Side-chain substitutions in a minibinder against a DUF255 domain-containing protein

The target was a DUF255 domain-containing protein from Gammaproteobacteria: MPEEVANAREQGKQGILIMFEMDECPFCHRMKQTVLNQPEVQAYFREHFINIPIDIEGDVEMVDFQGRTTTMKDFAVKQYRVRATPVFAFFDTNGRYIRRARYTGATRDKEEFLLLGRYVVEKAYLKEPFARYKRRMRQRDR

The starting design was a minibinder of 69 residues: DEEFFQEFLRFRRLFFEQELEERREDFPDDIDEFIEDFRERLYFDLREFFPRDYREYFERVWRELMKLL

Predicted structure:
Amino acid sequence: MPEEVANAREQGKQGILIMFEMDECPFCHRMKQTVLNQPEVQAYFREHFINIPIDIEGDVEMVDFQGRTTTMKDFAVKQYRVRATPVFAFFDTNGRYIRRARYTGATRDKEEFLLLGRYVVEKAYLKEPFARYKRRMRQRDR
Amino acid sequence: DEEFFQEFLRFRRLFFEQELEERREDFPDDIDEFIEDFRERLYFDLREFFPRDYREYFERVWRELMKLL
């Protein structure tokens, strides 16, 4: 993860997005088929974030945000308390967890996922929960 | 089918519990808006997965989720 933080800074991105997932995950599949496969979503998230998949059942070795060696499973389950997938977790360019932007489950549609990305990019999480931001923005975008 | 619905309910309980636990710890003032938003997300998803029976299934799921508060 420290390399990904450095890459985000070097590329002028606003942070890191982790998708916590697993192989037998119907809502992960729904998210990939209905939202993440869309070019507009891919373009927006590639522009603003380093995007990382983490397998919550994986024994693959990785380095956490503190420079410690761990497994993908221990990272997801022990450090971030992931019990159900998908989980979308955001981190700033200092590697700090943006807890208020955490989102569990597939989004309704691509528009909701784009709003989640904007919520983080604009740092709106400093002012309000995503539910309030989303409701306000949907009213203005109509 | 009831078997598919029970699996759907199991996932919704896990999602709700995980999100609620996170907010109680860090953002307790966000909980009321989270609950309302989760209700809307649940209704939308039930319409997709159970288009004939989503109103009945919504009442059953929501009743179970409210027990967790």
């Amino acid at each position: 993860m420290p390399e990904e933080v450095a890459n985000a800074r070097e590329q002028g991105k606003q942070g890191i997005l982790i998708m916590f997932e697993m192989d037998e995950c119907p809502f992960c599949h729904r998210m990939k088929q209905t939202v993440l496969n869309q070019p507009e979503v891919q373009a927006y998230f590639r522009e603003h974030f380093i995007n990382i998949p983490i397998d919550i059942e994986g024994d693959v070795e990785m380095v956490d945000f503190q420079g410690r060696t761990t497994t993908m499973k221990d990272f997801a389950v022990k450090q971030y308390r992931v019990r159900a997938t998908p989980v979308f977790a955001f981190f700033d360019t200092n590697g700090r967890y943006i807890r208020r932007a955490r989102y569990t489950g597939a989004t309704r549609d691509k528009e909701e996922f784009l709003l989640l990305g904007r919520y983080v990019v604009e740092k709106a999480y400093l002012k309000e929960p995503f539910a309030r931001y989303k409701r306000r923005m949907r009213q203005r975008d109509r | 089918d009831e078997e598919f619905f029970q699996e759907f309910l199991r996932f919704r309980r896990l999602f709700f519990e995980q999100e609620l636990e996170e907010r109680r710890e860090d953002f307790p003032d966000d909980i009321d808006e989270f609950i309302e938003d989760f209700r809307e997300r649940l209704y939308f998803d039930l319409r997709e997965f159970f288009p004939r029976d989503y109103r009945e299934y919504f009442e059953r799921v929501w009743r179970e989720l409210m027990k967790l508060l």

The binder laid two helices across an arginine-rich site. Its first helix met the target's P26 and F27, the loops at R81–T85 and R102–G105, and R99. Its second met the target's R30, R100, Y103, T104, R108 and P129–R135. Structures and changes in binding were all computed, not measured. Each variant was compared with the incumbent, the best design so far.

The first variant changed D to S at position 37 of the binder. D37 had rested on the target's A131 and formed a salt bridge with K134, though it also lay near the like-charged E112. Predicted binding worsened. Serine hardly reached A131 or K134, and the lost charge pair probably outweighed any relief from repulsion.

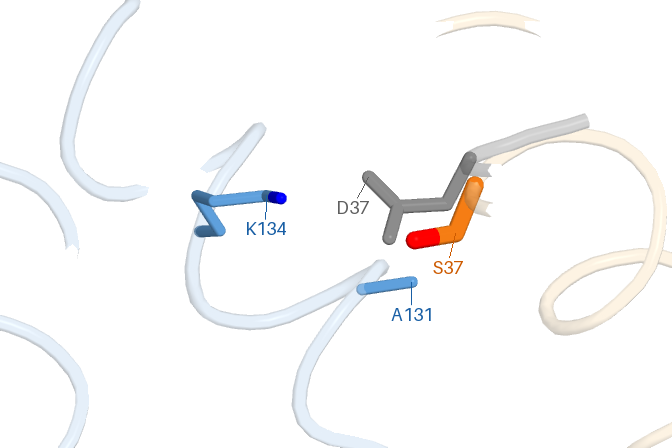
D to S at position 37 beside the target's A131 and K134, with the old side chain gray, the new one orange and target residues blue. The close-ups each come from a single predicted structure, whose polar contacts are dashed; a bond that most other predictions lack is treated as absent in the text.

Next came E to L at position 22, where glutamate had lain against the target's R102. In silico, this looked like a large upgrade, and the variant became the incumbent. Leucine also packed on R102, while the binder's E21 gained a salt bridge with R81. Arginine has a hydrocarbon stem beneath its charged tip, and leucine probably suited that surface better than a glutamate that made no salt bridge.

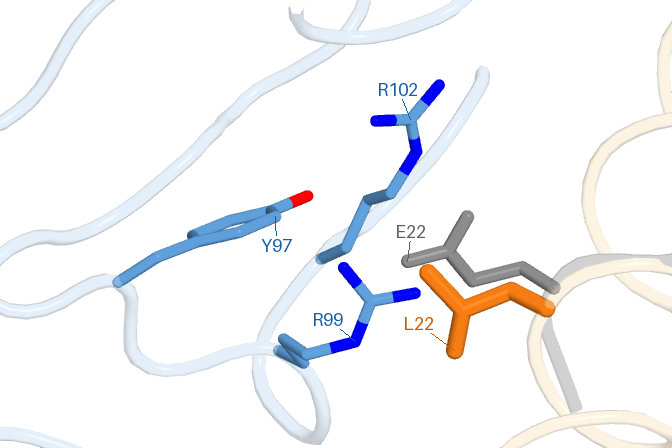
E to L at position 22, with the target's Y97, R99 and R102.

R to E at position 12 replaced an arginine that only grazed the target's F27. The substitution was predicted to benefit binding and was carried forward. E12 packed on that ring, and the binder's L14 and Q18 settled against R83, although some hydrogen bonds were lost. The charge reversal may have suited this positive site: in the starting design, R12 had sat near the target's R30.

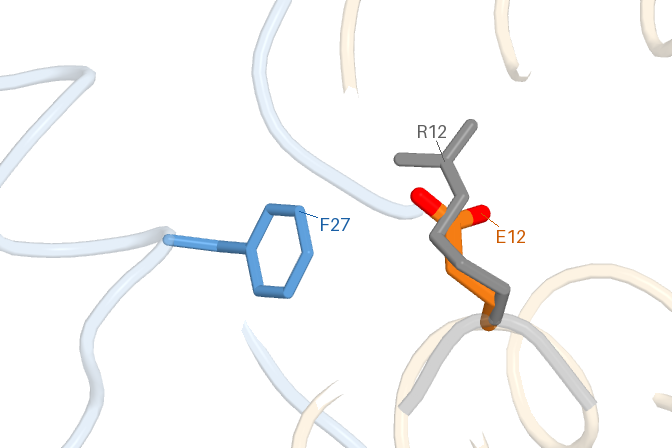
R to E at position 12, with the target's F27.

F to M at position 15 altered a residue that packed on the target's F27, A84, T85, T104 and G105. In the model, it left the binder worse at binding. Methionine no longer packed on T85 or G105, and the neighboring L14 lost its hold on R83 and A84. A flexible chain seemed to cover this patch less fully than a flat ring.

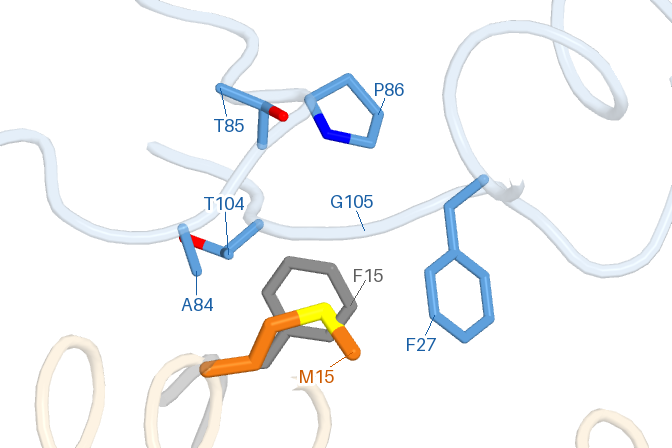
F to M at position 15, with the target's F27, A84, T85, T104 and G105.

D to W at position 30 replaced an aspartate that paired with the target's R100 and touched P129. Grafting it onto the incumbent greatly loosened the predicted grip. Tryptophan packed on R100, E128 and P129, but the salt bridge was gone and contacts along the first helix slipped. Added bulk was apparently a poor exchange for the charge.

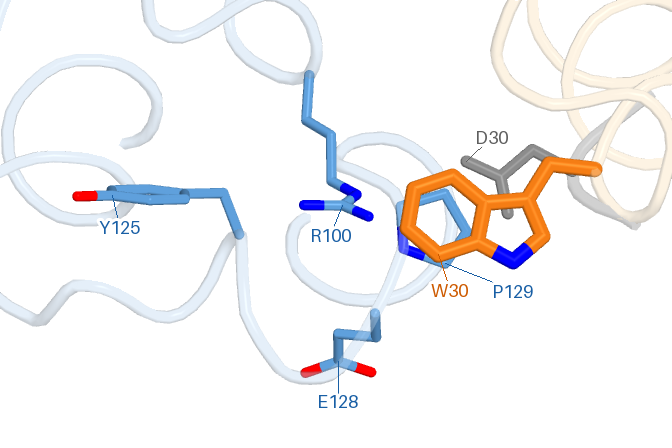
D to W at position 30, with the target's R100, E128 and P129.

R to F at position 41 changed a residue that hydrogen-bonded to the backbone of the target's T104. Computed binding declined. Phenylalanine only skimmed the target's Y103–A106 stretch. Its ring cannot donate a conventional hydrogen bond, which probably left the loop's backbone without a partner here.

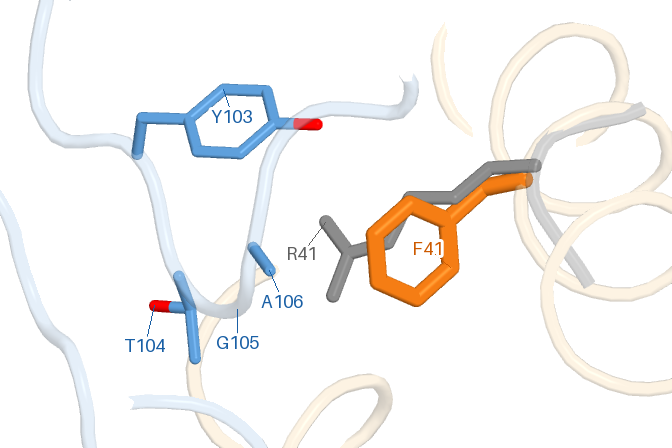
R to F at position 41, with the target's Y103, T104, G105 and A106.

The next variant combined F to I at position 8, Q to N at position 18, R to T at position 23 and R to Q at position 41. F8 had packed on the target's F27, while Q18 had touched R83 and T104 and hydrogen-bonded to R102 and the R83 backbone. R23 had brushed R100 and R102, and R41 had bonded to the T104 backbone. Together they looked like an upgrade in silico, giving a new incumbent.

I8 packed on the target's P26 as well as F27, and the binder's F4 and E7 joined it on P26. N18 bonded to the R81 backbone, T23 grazed R99, and Q41 bonded to both Y103 and the T104 backbone. Shedding positive charge near the target's arginines may have helped, but no single substitution could be credited.

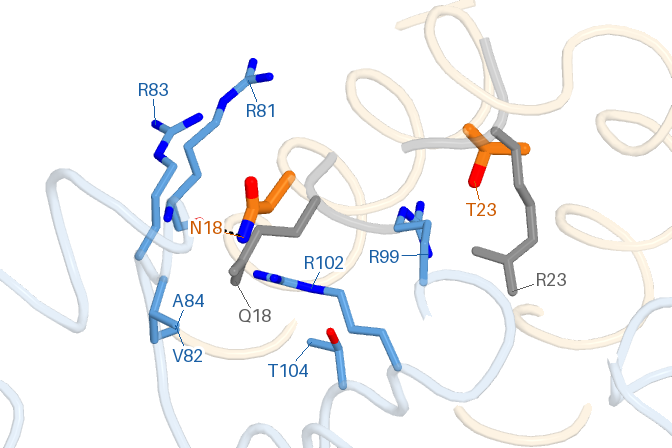
Q to N at position 18 and R to T at position 23, with the target's R81, R83, R99, R102 and T104.

E to D at position 33 shortened a side chain that formed salt bridges with the target's R132 and R135. It was predicted to be neutral for binding, and the incumbent stayed. Aspartate kept the bridge to R132 and touched P129, while the binder's E36 picked up R135, perhaps compensating.

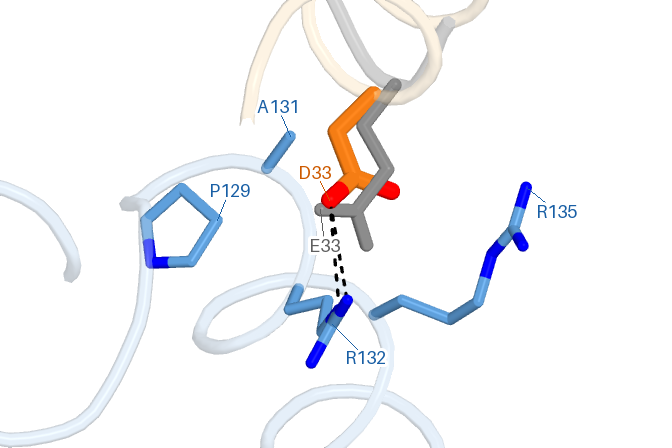
E to D at position 33, with the target's P129, R132 and R135.

L to Y at position 22 replaced a leucine that by then packed on the target's R81 and R102. The modelled binder came out weaker. Tyrosine lay on R99 and R102 instead, and the binder's D26 lost its packing on R99. The larger ring may have fitted poorly among the arginines.

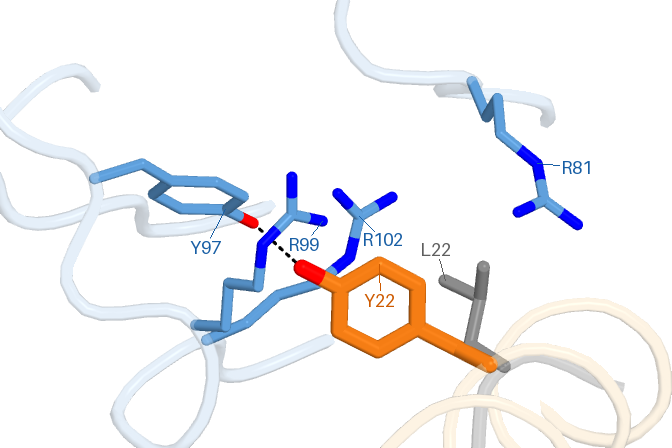
L to Y at position 22, with the target's R81, R99 and R102.

F to I at position 15 removed the ring lying between the target's F27 and its A84–T85 and T104–G105 loops. This loosened the computed grip. Isoleucine kept F27, A84 and T104 but missed T85 and G105, and the binder's Q41 lost its bond to the T104 backbone. Hydrophobicity alone did not seem to be enough.

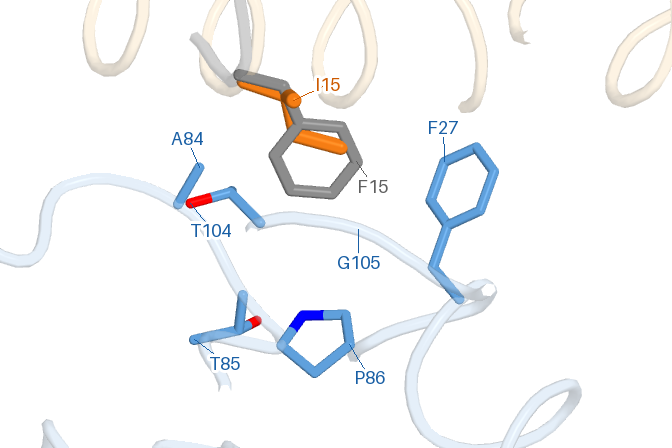
F to I at position 15, with the target's F27, A84, T85, T104 and G105.

F to M at position 15 was then made in the current incumbent, where the ring touched the same target residues as before. Predicted binding held, and the incumbent stayed. Methionine again missed T85 and G105, while the binder's N18 gained a bond to the R83 backbone. The cost of methionine apparently depended on its neighbors, though the contacts did not clearly explain the difference.

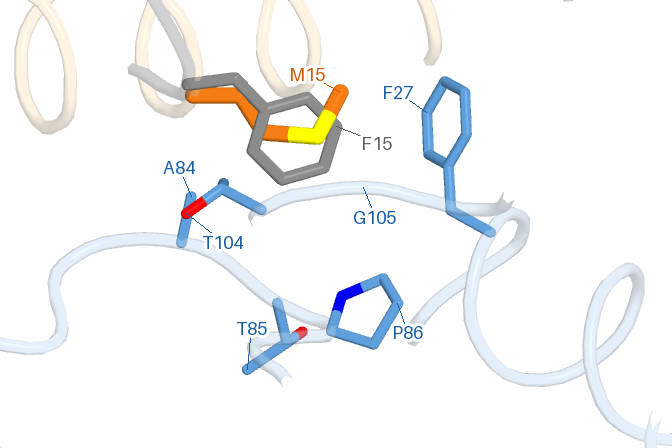
F to M at position 15 in the later incumbent, with the target's F27, A84, T85, T104 and G105.

R to K at position 13 involved a residue with no lasting target contact. In silico it looked like a wash, and it was not kept. Lysine made no lasting contact either and preserved the charge, which probably explained the indifference.

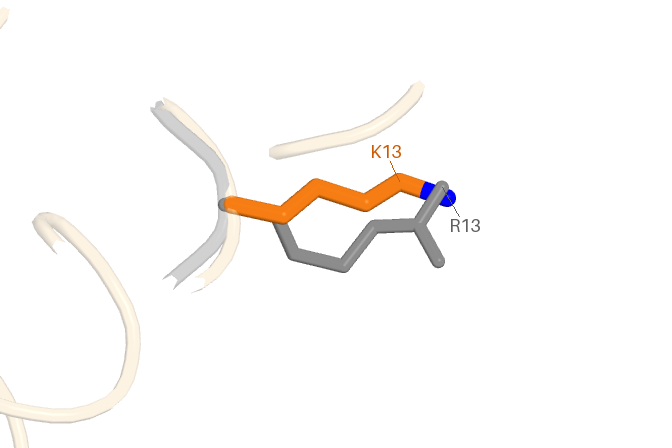
R to K at position 13, with no target residue near enough to be drawn.

E to T at position 19 replaced a glutamate that paired with the target's R99 and R102 and hydrogen-bonded to T104. The substitution was computed to be about neutral and was not adopted. Threonine merely brushed T104. The binder's N18 gained a bond to R102, but the contacts did not fully explain why losing the salt bridges cost so little.

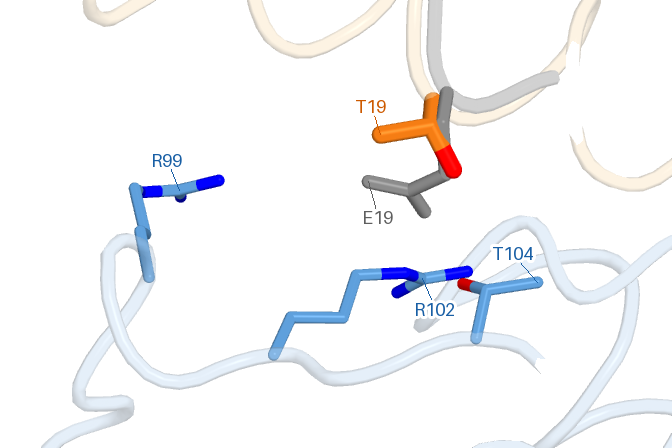
E to T at position 19, with the target's R99, R102 and T104.

E to H at position 33 removed the acid that paired with the target's R132 and R135. In the model, the binder was no better or worse, so E33 remained. Histidine packed on P129 and R132, and the binder's E36 again took over R135. A spare acid nearby may have made this position forgiving.

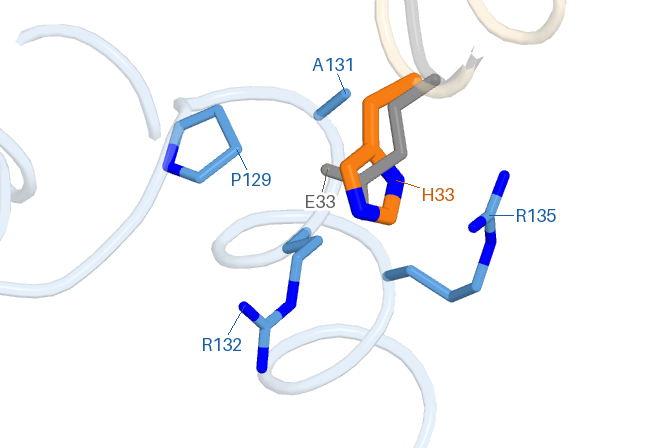
E to H at position 33, with the target's P129, R132 and R135.

L to N at position 22 put a small polar group where leucine had packed on the target's R81 and R102. The predicted grip loosened. Asparagine hydrogen-bonded to R81 but gave up the packing, suggesting that nonpolar contact was worth more here.

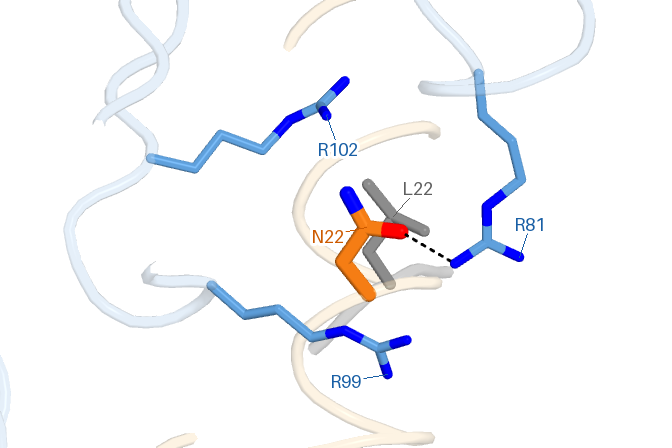
L to N at position 22, with the target's R81, R99 and R102.

Another variant combined R to E at position 10, L to E at position 22, T to P at position 23 and Q to R at position 41. R10 had made no lasting contact, L22 had packed on the target's R81 and R102, T23 had grazed R99, and Q41 had bonded to Y103 and T104. Predicted binding worsened sharply.

E10 stayed clear of the target, E22 formed salt bridges with R99 and R102, P23 packed on R99, and R41 retained the hydrogen bonds. These attractive contacts did not explain the decline. Losing leucine fitted the earlier results, and proline may have strained the helix, but neither effect was isolated.

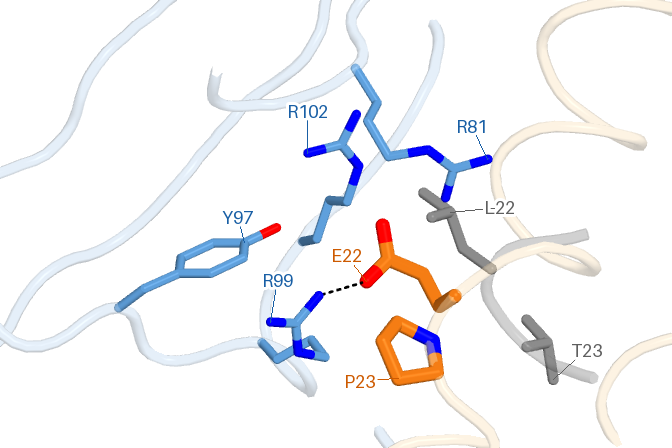
L to E at position 22 and T to P at position 23, with the target's R81, R99 and R102.

The best design overall carried I8, E12, N18, L22, T23 and Q41. It was predicted to bind far better than the start, with a confidently modelled interface: DEEFFQEILRFERLFFENELELTREDFPDDIDEFIEDFREQLYFDLREFFPRDYREYFERVWRELMKLL

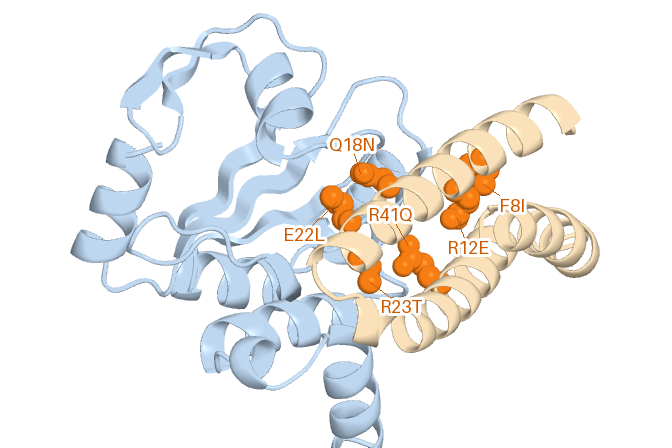
The final complex, with the target pale blue, the binder pale orange and side chains that differ from the start as orange spheres.

For this target, the predictions favored nonpolar packing flanked by acids. The binder's I8, F11 and F49 covered the target's P26 and F27. Position 22 did best with leucine against the arginines, ahead of glutamate, asparagine or tyrosine. Position 15 was safest as phenylalanine, with methionine tolerated in only one background. Aspartates at positions 30 and 37 suited the target's R100 and K134, glutamate beat arginine at position 12, and position 41 favored a hydrogen-bond donor for the T104 backbone. Positions 13, 19 and 33 tolerated the changes tried. The predictions argued against trading the charge pairs at 30 and 37 or the hydrogen bond at 41 for uncharged bulk or a shorter reach, and against assuming that every target arginine needs an acid.